Q: Which surface of the target does this minibinder cover?

A: Its first two helices lie across a patch of strands and neighbouring loops, rich in aromatic side chains, on a fibulin C-terminal Ig-like domain-containing protein. All structures here, and the effects of every replacement, are computed predictions rather than measurements.

Q: The target sequence is: MQSWKTWKYASRARVERSDTVRCVKSCQPNDISCVLDPVHSISHTFISMPTFREFTRPEEIVFLRTMSPAHSSPHISSDIVFDILEGNVQNSFDILKRQEHGVIVGVVRQVKPLIGPLNMVLKLAMNYVTSGVVSHRNIVSVHIFVSEFWF

The starting binder is: DAYERAFERFREFHRLFDREIEGRFPDLSRAQRRIVREALHGNIAGLFRPEHPLSREEKEAILERLLEVIREELGAEDFELPEEFERFVE

Structure prediction before any mutation:
Amino acid sequence: MQSWKTWKYASRARVERSDTVRCVKSCQPNDISCVLDPVHSISHTFISMPTFREFTRPEEIVFLRTMSPAHSSPHISSDIVFDILEGNVQNSFDILKRQEHGVIVGVVRQVKPLIGPLNMVLKLAMNYVTSGVVSHRNIVSVHIFVSEFWF
Amino acid sequence: DAYERAFERFREFHRLFDREIEGRFPDLSRAQRRIVREALHGNIAGLFRPEHPLSREEKEAILERLLEVIREELGAEDFELPEEFERFVE
């Protein structure tokens, strides 16, 4: 808990790593449609946000990281492309790609003011791209509660 | 579906907690409000995850850690959560 406190408070939120799996696909060998579907994992996280009465700059709310060794080195041949698939009400959020200590990180930001109480679910994708083809996709559902409690 | 129910409980906790804090400490500074909000989010995230059920003792430990932050940061040594919060440890 103590090691998490510093990280959490600096970022406002955290997302479980894909290798700390909640639901990972397991295909029977002869299930061709399962094997060909690039979706590898589905995870969920909960966050809360205050109502920002003075919203003057984007707020970073979720950090999407991979712990795979294949994506932690600058010599990795594959890329990660982040998408917001569903739930982006009024285009209130975006995702930036950032590199931190040699690891690709998706930074989900609130870019428009939101007035609580409000709840929404952002369905995000981490797409691992090799030679222009998505080889794996991790789905992250971020359940967001915007509180009436304001700053 | 199980996540949707857990998220409802997460939201309910947040609403009740915010109401209790505003009622008890109506004059918090913006810095104090930020500290309380971040402590709440950082400590209760595991309370409602359906894939990792917690014992009553573990839930109470989470709430006690949150109370310690509130008491220290707001100078309220006697602060306790009302009885209506008991349903979140059951």
């Amino acid at each position: 808990m103590q090691s998490w406190k510093t990280w959490k408070y600096a970022s406002r939120a955290r997302v479980e790593r894909s290798d700390t799996v909640r639901c990972v696909k397991s295909c029977q060998p002869n299930d061709i449609s399962c094997v060909l579907d690039p979706v590898h994992s589905i995870s969920h996280t909960f966050i809360s946000m205050p109502t920002f009465r003075e919203f003057t700059r984007p707020e970073e709310i979720v950090f999407l990281r991979t712990m795979s060794p294949a994506h932690s080195s600058p010599h990795i041949s594959s890329d990660i492309v982040f998408d917001i698939l569903e739930g982006n009400v009024q285009n209130s959020f975006d995702i930036l790609k950032r590199q931190e200590h040699g690891v690709i990180v998706g930074v989900v930001r609130q870019v428009k003011p939101l007035i609580g109480p409000l709840n929404m679910v952002l369905k995000l994708a981490m797409n691992y791209v090799t030679s222009g083809v998505v080889s794996h996709r991790n789905i992250v559902s971020v359940h967001i509660f915007v509180s009436e409690f304001w700053f | 579906d199980a996540y949707e129910r857990a998220f409802e409980r997460f939201r309910e906790f947040h609403r009740l907690f915010d109401r209790e804090i505003e009622g008890r400490f109506p004059d918090l500074s913006r810095a104090q409000r930020r500290i309380v909000r971040e402590a709440l989010h950082g400590n209760i995230a595991g309370l409602f995850r359906p894939e990792h059920p917690l014992s009553r003792e573990e839930k109470e430990a989470i709430l006690e850690r949150l109370l310690e932050v509130i008491r220290e940061e707001l100078g309220a040594e006697d602060f306790e959560l009302p009885e209506e919060f008991e349903r979140f440890v059951e």

Call the best design so far the incumbent; each design is made from it and compared with it. Is the variant with A to I at position 6 and R to L at position 11 worth synthesizing for tighter binding?

A: No, it is predicted to bind worse. In helix 1, the binder's A6 rests against target F46, and its R11 against target N119 and F145. The variant has no reliable pose, so crowding by the branched isoleucine is only a guess. The starting binder remains the incumbent.

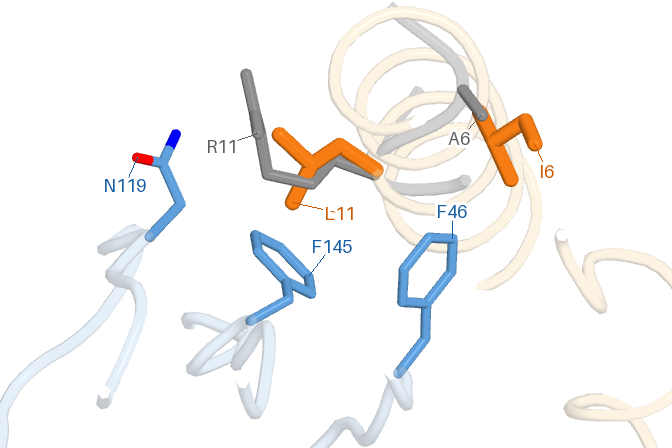
A to I at position 6 and R to L at position 11 near target F46, N119 and F145, with old side chains gray, new ones orange and target residues blue. Only one of the repeated predictions is pictured each time, with dashes for its possible hydrogen bonds; a bond that most other predictions lack is treated as absent in the text.

Q: Is binding preserved, improved or reduced following F to S at position 7 and H to K at position 41?

A: Greatly reduced, the prediction says, with no dependable placement of the binder. Its F7 nestles among target F46, N119, H143, I144 and F145, a space serine is too small to fill. Its H41, in helix 2, hydrogen-bonds to the backbone of target F46. Either loss could matter.

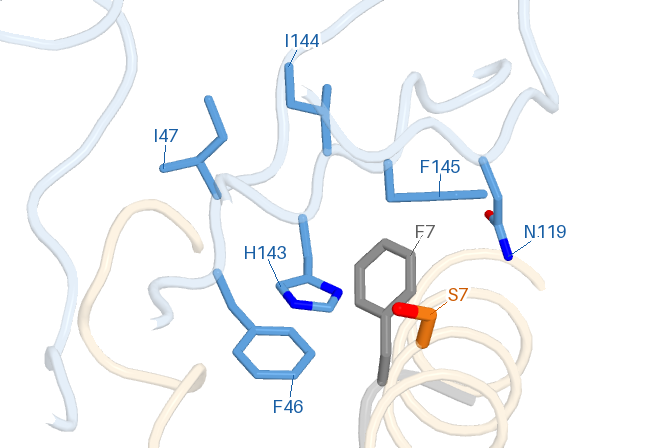
F to S at position 7, beside target F46, N119, H143, I144 and F145.

Q: Will the target be bound less tightly after D to L at position 18 and R to K at position 33?

A: No, more tightly by prediction, making this the incumbent. Binder position 18 gives up a hydrogen bond to target S147, and the leucine lies against target F151 as well as F149. K33 keeps only F151 of that pair. As the pose shifts, the binder's I21 and V36 reach target F151 while its R34 lets go, and its R15 forms a salt bridge with target E148. Leucine plausibly suits these rings better than a charged aspartate, though the lysine may contribute.

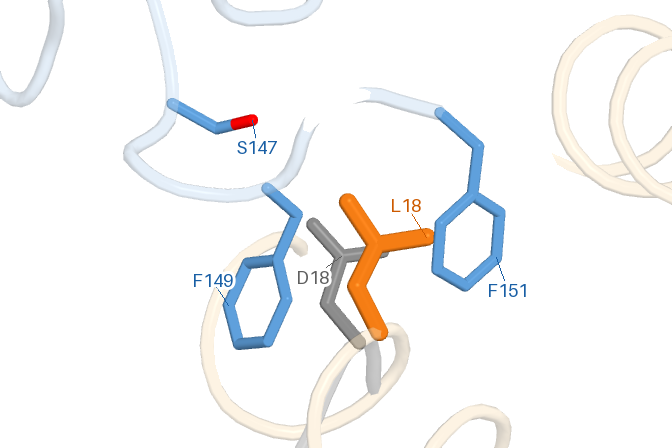
D to L at position 18, with target S147, F149 and F151.

Q: Would F to L at position 7 with R to E at position 19 be worth making?

A: No, its predicted binding is far worse. The binder's L7 touches target N119 and F145 but loses the ring's contacts with F46, H143 and I144. Its E19 abandons target F149, and the pose moves. Hydrophobic character alone may be insufficient at position 7, although the charge reversal could share the blame.

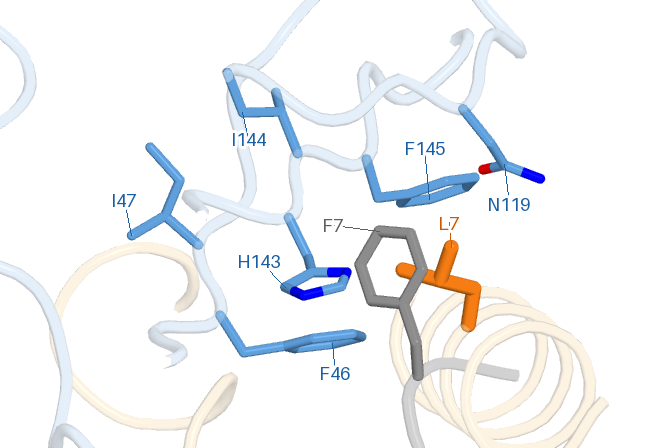
F to L at position 7, among target F46, N119, H143, I144 and F145.

Q: What happens to binding with H to N at position 41 and R to D at position 49?

A: It is predicted to improve, and both replacements join the incumbent. The binder's H41 hydrogen-bonds to target R17 and S48; N41 drops R17, bonds to both side chain and backbone of S48, and touches target I47. In a binder loop, D49 trades contact with target V21 for a salt bridge to target R22. The binder's R34 also pairs with target E59. An amide suits an exposed backbone, and an acid suits arginine, so either could help.

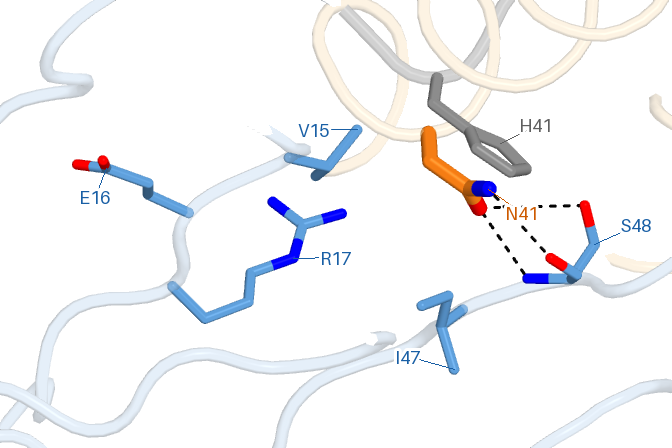
H to N at position 41, near target R17, I47 and S48.

Q: Does the hold weaken after H to K at position 14 and V to N at position 36?

A: Yes, sharply in the prediction, and no trustworthy pose emerges. The binder's H14 hydrogen-bonds to target S48 and leans on target F145, a double role that flexible lysine may fill poorly. Asparagine also puts a polar group where the binder's V36 meets target F151.

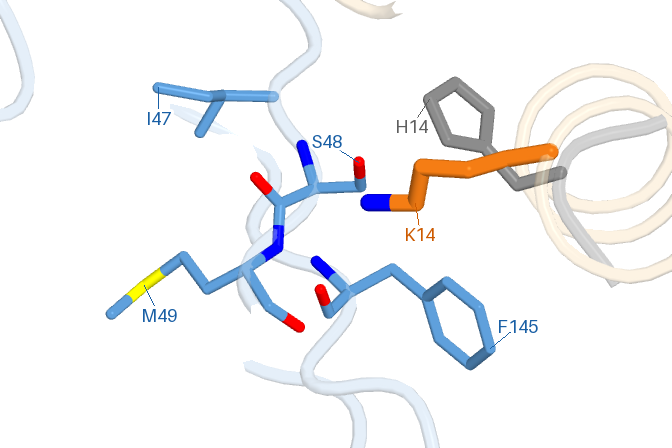
H to K at position 14, with the variant laid onto the earlier design's pose, near target S48 and F145.

Q: Should I synthesize R to E at position 11 with R to H at position 37?

A: No, it is expected to bind much worse. The binder's E11 still touches target F145 and hydrogen-bonds to N119, while its H37 adds target M49 and F149 to the arginine's contact with P50. However, the binder's L18 and I21 lose target F151. That loss may outweigh the gains, but neither replacement can be singled out.

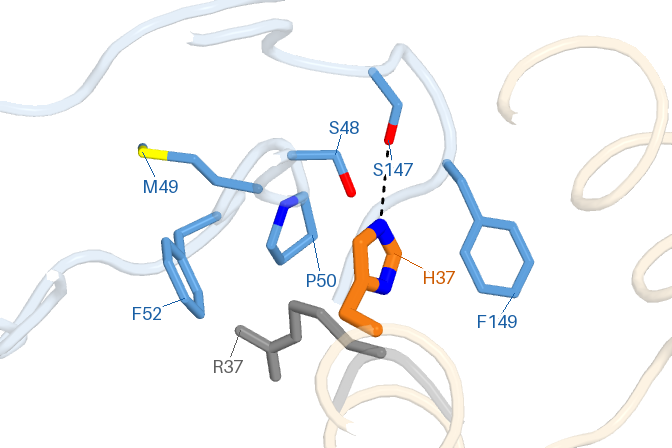
R to H at position 37, beside target M49, P50 and F149.

Q: Is binding preserved, improved or reduced by N to V at position 41 alone?

A: Reduced, as modelled. The binder's asparagine hydrogen-bonds to target S48 and touches I47, whereas valine only grazes S48, and the pose shifts. Valine's side chain cannot hydrogen-bond, which suggests that this spot rewards a polar partner.

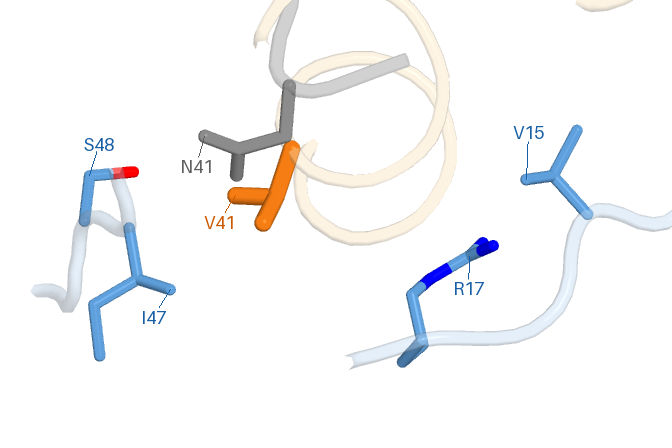
N to V at position 41, near target I47 and S48.

Q: Will binding be looser after R to T at position 11 and F to W at position 48?

A: No, it is predicted to be about equally tight, so the incumbent stays. The binder's T11 keeps target F145 but loses N119, and its W48, in helix 2, lacks the phenylalanine's contact with target F46. Neither lost contact looks essential.

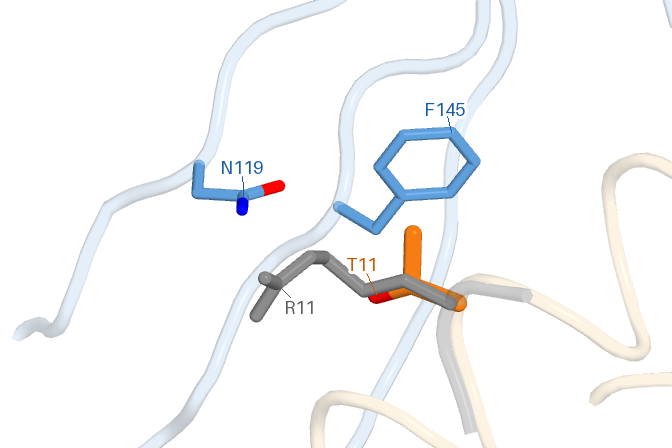
R to T at position 11, with target N119 and F145.

Q: Is Y to F at position 3 with R to H at position 37 worth synthesizing?

A: No, the prediction is for weaker binding. The binder's F3, in helix 1, keeps target H44 and F46 and adds V21 and H143. Its H37 touches target M49 and F151 besides P50. Yet the pose shifts, separating binder F7 from target N119 and binder I21 from target F151. Both designs with H37 lose that last contact, hinting that histidine fits awkwardly here.

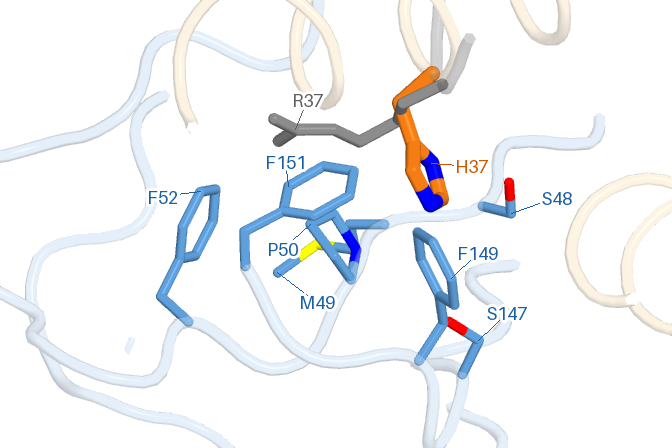
R to H at position 37, alongside target M49, P50 and F151.

Q: How does binding fare with L to F at position 18 and E to M at position 38?

A: Predicted binding is reduced. The binder's F18 meets target F149 and F151 just as leucine does, and its position 38, in helix 2, has no lasting contact either way. The pose moves, perhaps to accommodate the ring, but the contacts do not explain the decline.

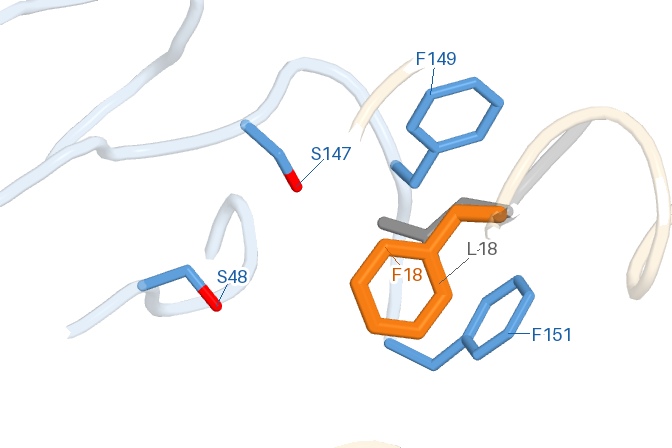
L to F at position 18, next to target F149 and F151.

Q: Is the target held less tightly after F to Y at position 10?

A: No, about equally tightly by prediction. In helix 1, the binder's F10 lies on target F46, I47 and S48. In a shifted pose, tyrosine keeps F46 and I47 and hydrogen-bonds to the S48 backbone. The hydroxyl seems tolerated without earning anything, and the incumbent keeps F10.

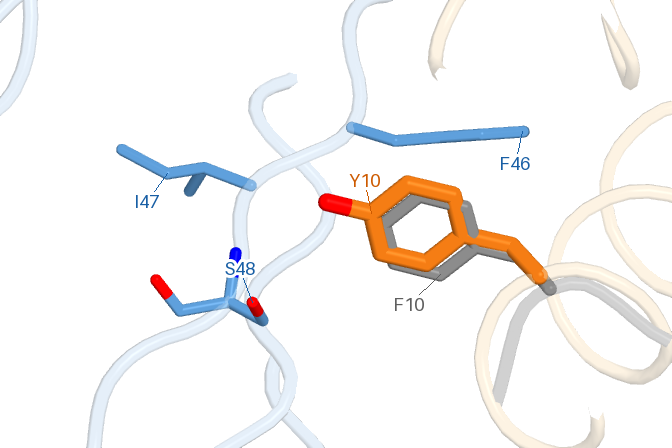
F to Y at position 10, against target F46, I47 and S48.

Q: Is E to N at position 38 worth making?

A: Probably not; predicted binding looks unchanged. Neither side chain at this binder position engages the target consistently, so removing the charge apparently costs and gains little.

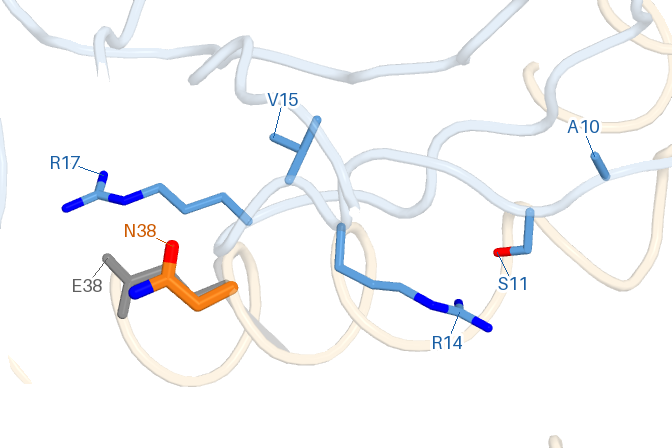
E to N at position 38, with target R14, V15 and R17.

Q: Is binding preserved, improved or reduced following R to Y at position 34?

A: Preserved, according to the prediction, and the incumbent stands. The binder's R34 forms a salt bridge with target E59, while tyrosine finds no stable partner. The bridge seems dispensable, as charge pairs exposed to water often are.

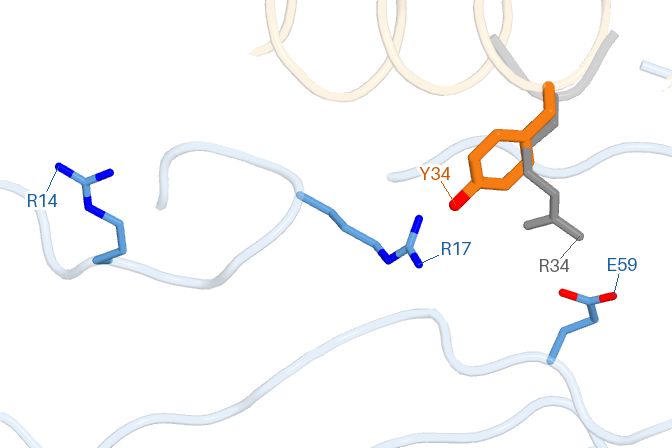
R to Y at position 34, with target R14, R17 and E59.

Q: Will F to Y at position 7 and A to I at position 39 loosen binding?

A: Yes, binding is predicted to be less tight. The binder's Y7 keeps the phenylalanine's contacts and adds hydrogen bonds to target N119 and the backbone of I144 and F145. Binder position 39, in helix 2, stays clear of the target. The contacts do not account for the result; burying a hydroxyl may cost more than its bonds repay, or isoleucine may disturb the binder itself.

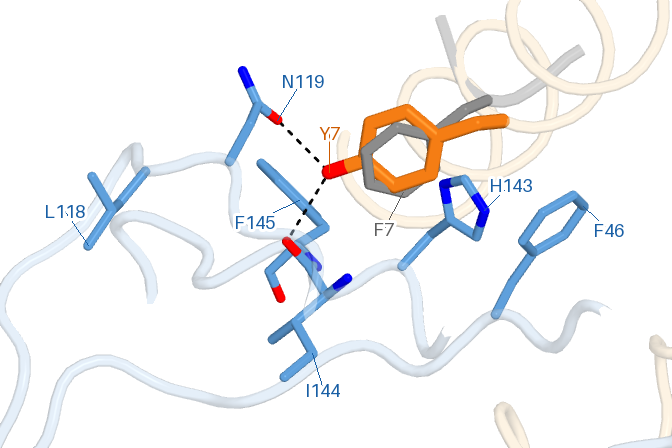
F to Y at position 7, among target F46, N119, I144 and F145.

Q: Does L to R at position 28 merit synthesis?

A: Yes, likely so: it is predicted to bind better and becomes the incumbent. In a binder loop, L28 only brushes target F151, and arginine makes no persistent contact. The pose shifts and the binder's R34 gains target F151, so the benefit is probably indirect.

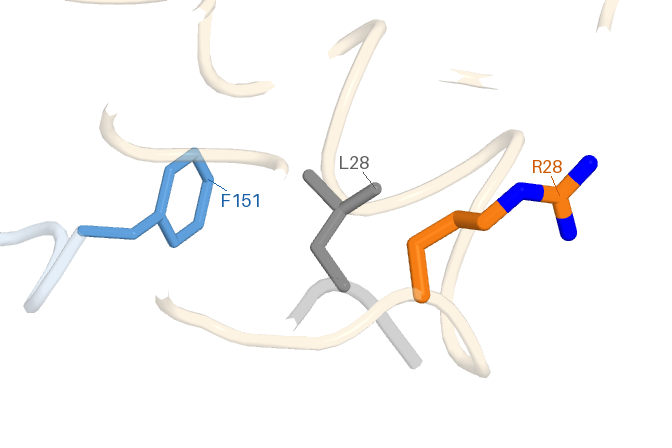
L to R at position 28, near target F151.

Q: What becomes of binding with H to N at position 14 and E to F at position 22?

A: It is greatly reduced in the prediction. The binder's N14 keeps the hydrogen bond to target S48 and contact with F145, but no longer packs against S48. Its F22, in helix 1, retains target F149 and loses F151. As the pose changes, binder I21 and R34 also leave target F151, and binder R37 loses its hydrogen bond to target S48. Keeping one hydrogen bond at position 14 apparently cannot rescue this pair.

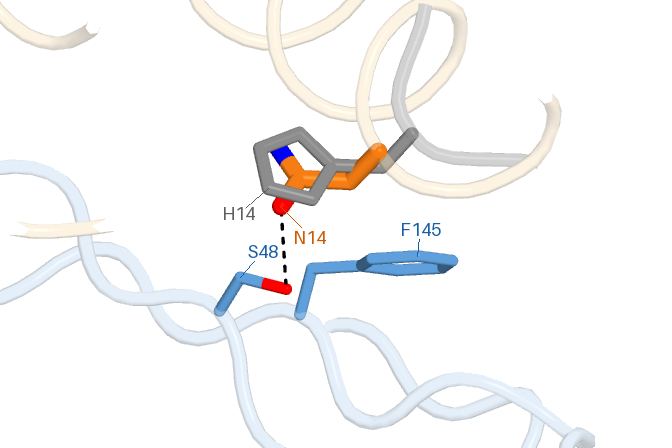
H to N at position 14, with target S48 and F145.

Q: Will the target be bound less tightly after R to S at position 37 and A to D at position 39?

A: No, predicted binding is about the same, so neither is kept. The binder's R37 hydrogen-bonds to target S48, S147 and the backbone of M49 and F151; serine retains only the F151 interactions. Binder D39 loses alanine's faint touch on target K8. In the shifted pose, binder N41 loses a hydrogen bond to target S48, while binder R30 gains one to the target's W150 backbone. The arginine's network seems less necessary than it looks.

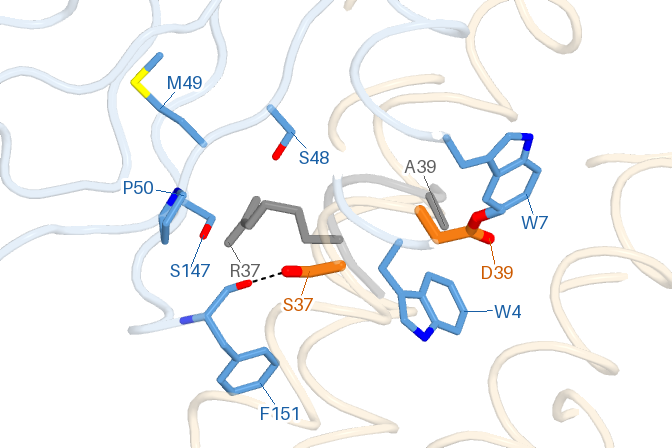
R to S at position 37 and A to D at position 39, with target S48, M49, S147 and F151.

Q: Which design is best overall?

A: The one carrying L18, R28, K33, N41 and D49, predicted with a confident interface to bind far better than the start: DAYERAFERFREFHRLFLREIEGRFPDRSRAQKRIVREALNGNIAGLFDPEHPLSREEKEAILERLLEVIREELGAEDFELPEEFERFVE

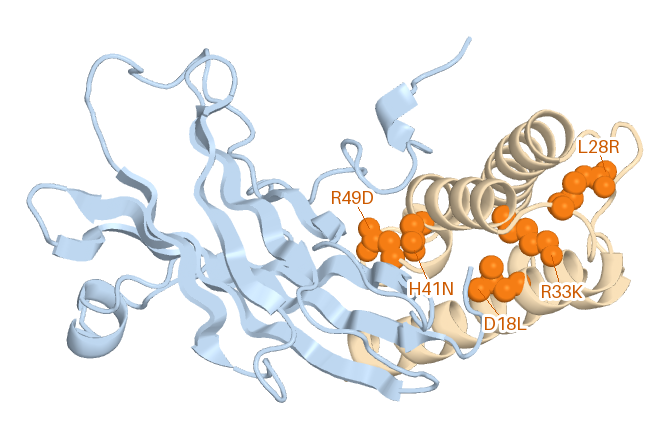
The whole final complex, with the target pale blue, the binder pale orange and side chains that differ from the start as orange spheres.

Q: What does this target want from a binder?

A: The predictions favor phenylalanine at binder position 7, between target F46 and F145, with an aromatic ring at 10 and histidine at 14 beside target S48. Every design changing 7 or 14 fares worse, though each carries a second replacement.

They also favor enclosing the target's F149 and F151, with leucine at binder position 18 and support from I21, E22 and K33. Position 41 does well with asparagine, hydrogen-bonding to target S48. Aspartate at 49 complements target R22, though its benefit is not isolated, and arginine at 28 seems to help indirectly.

Binder positions 11, 34, 37 and 38 tolerate some changes. The predictions argue against shrinking 7, valine at 41, probably histidine at 37, and changes that pull the binder off target F151. Extra contacts or hydrogen bonds alone do not ensure better predicted binding.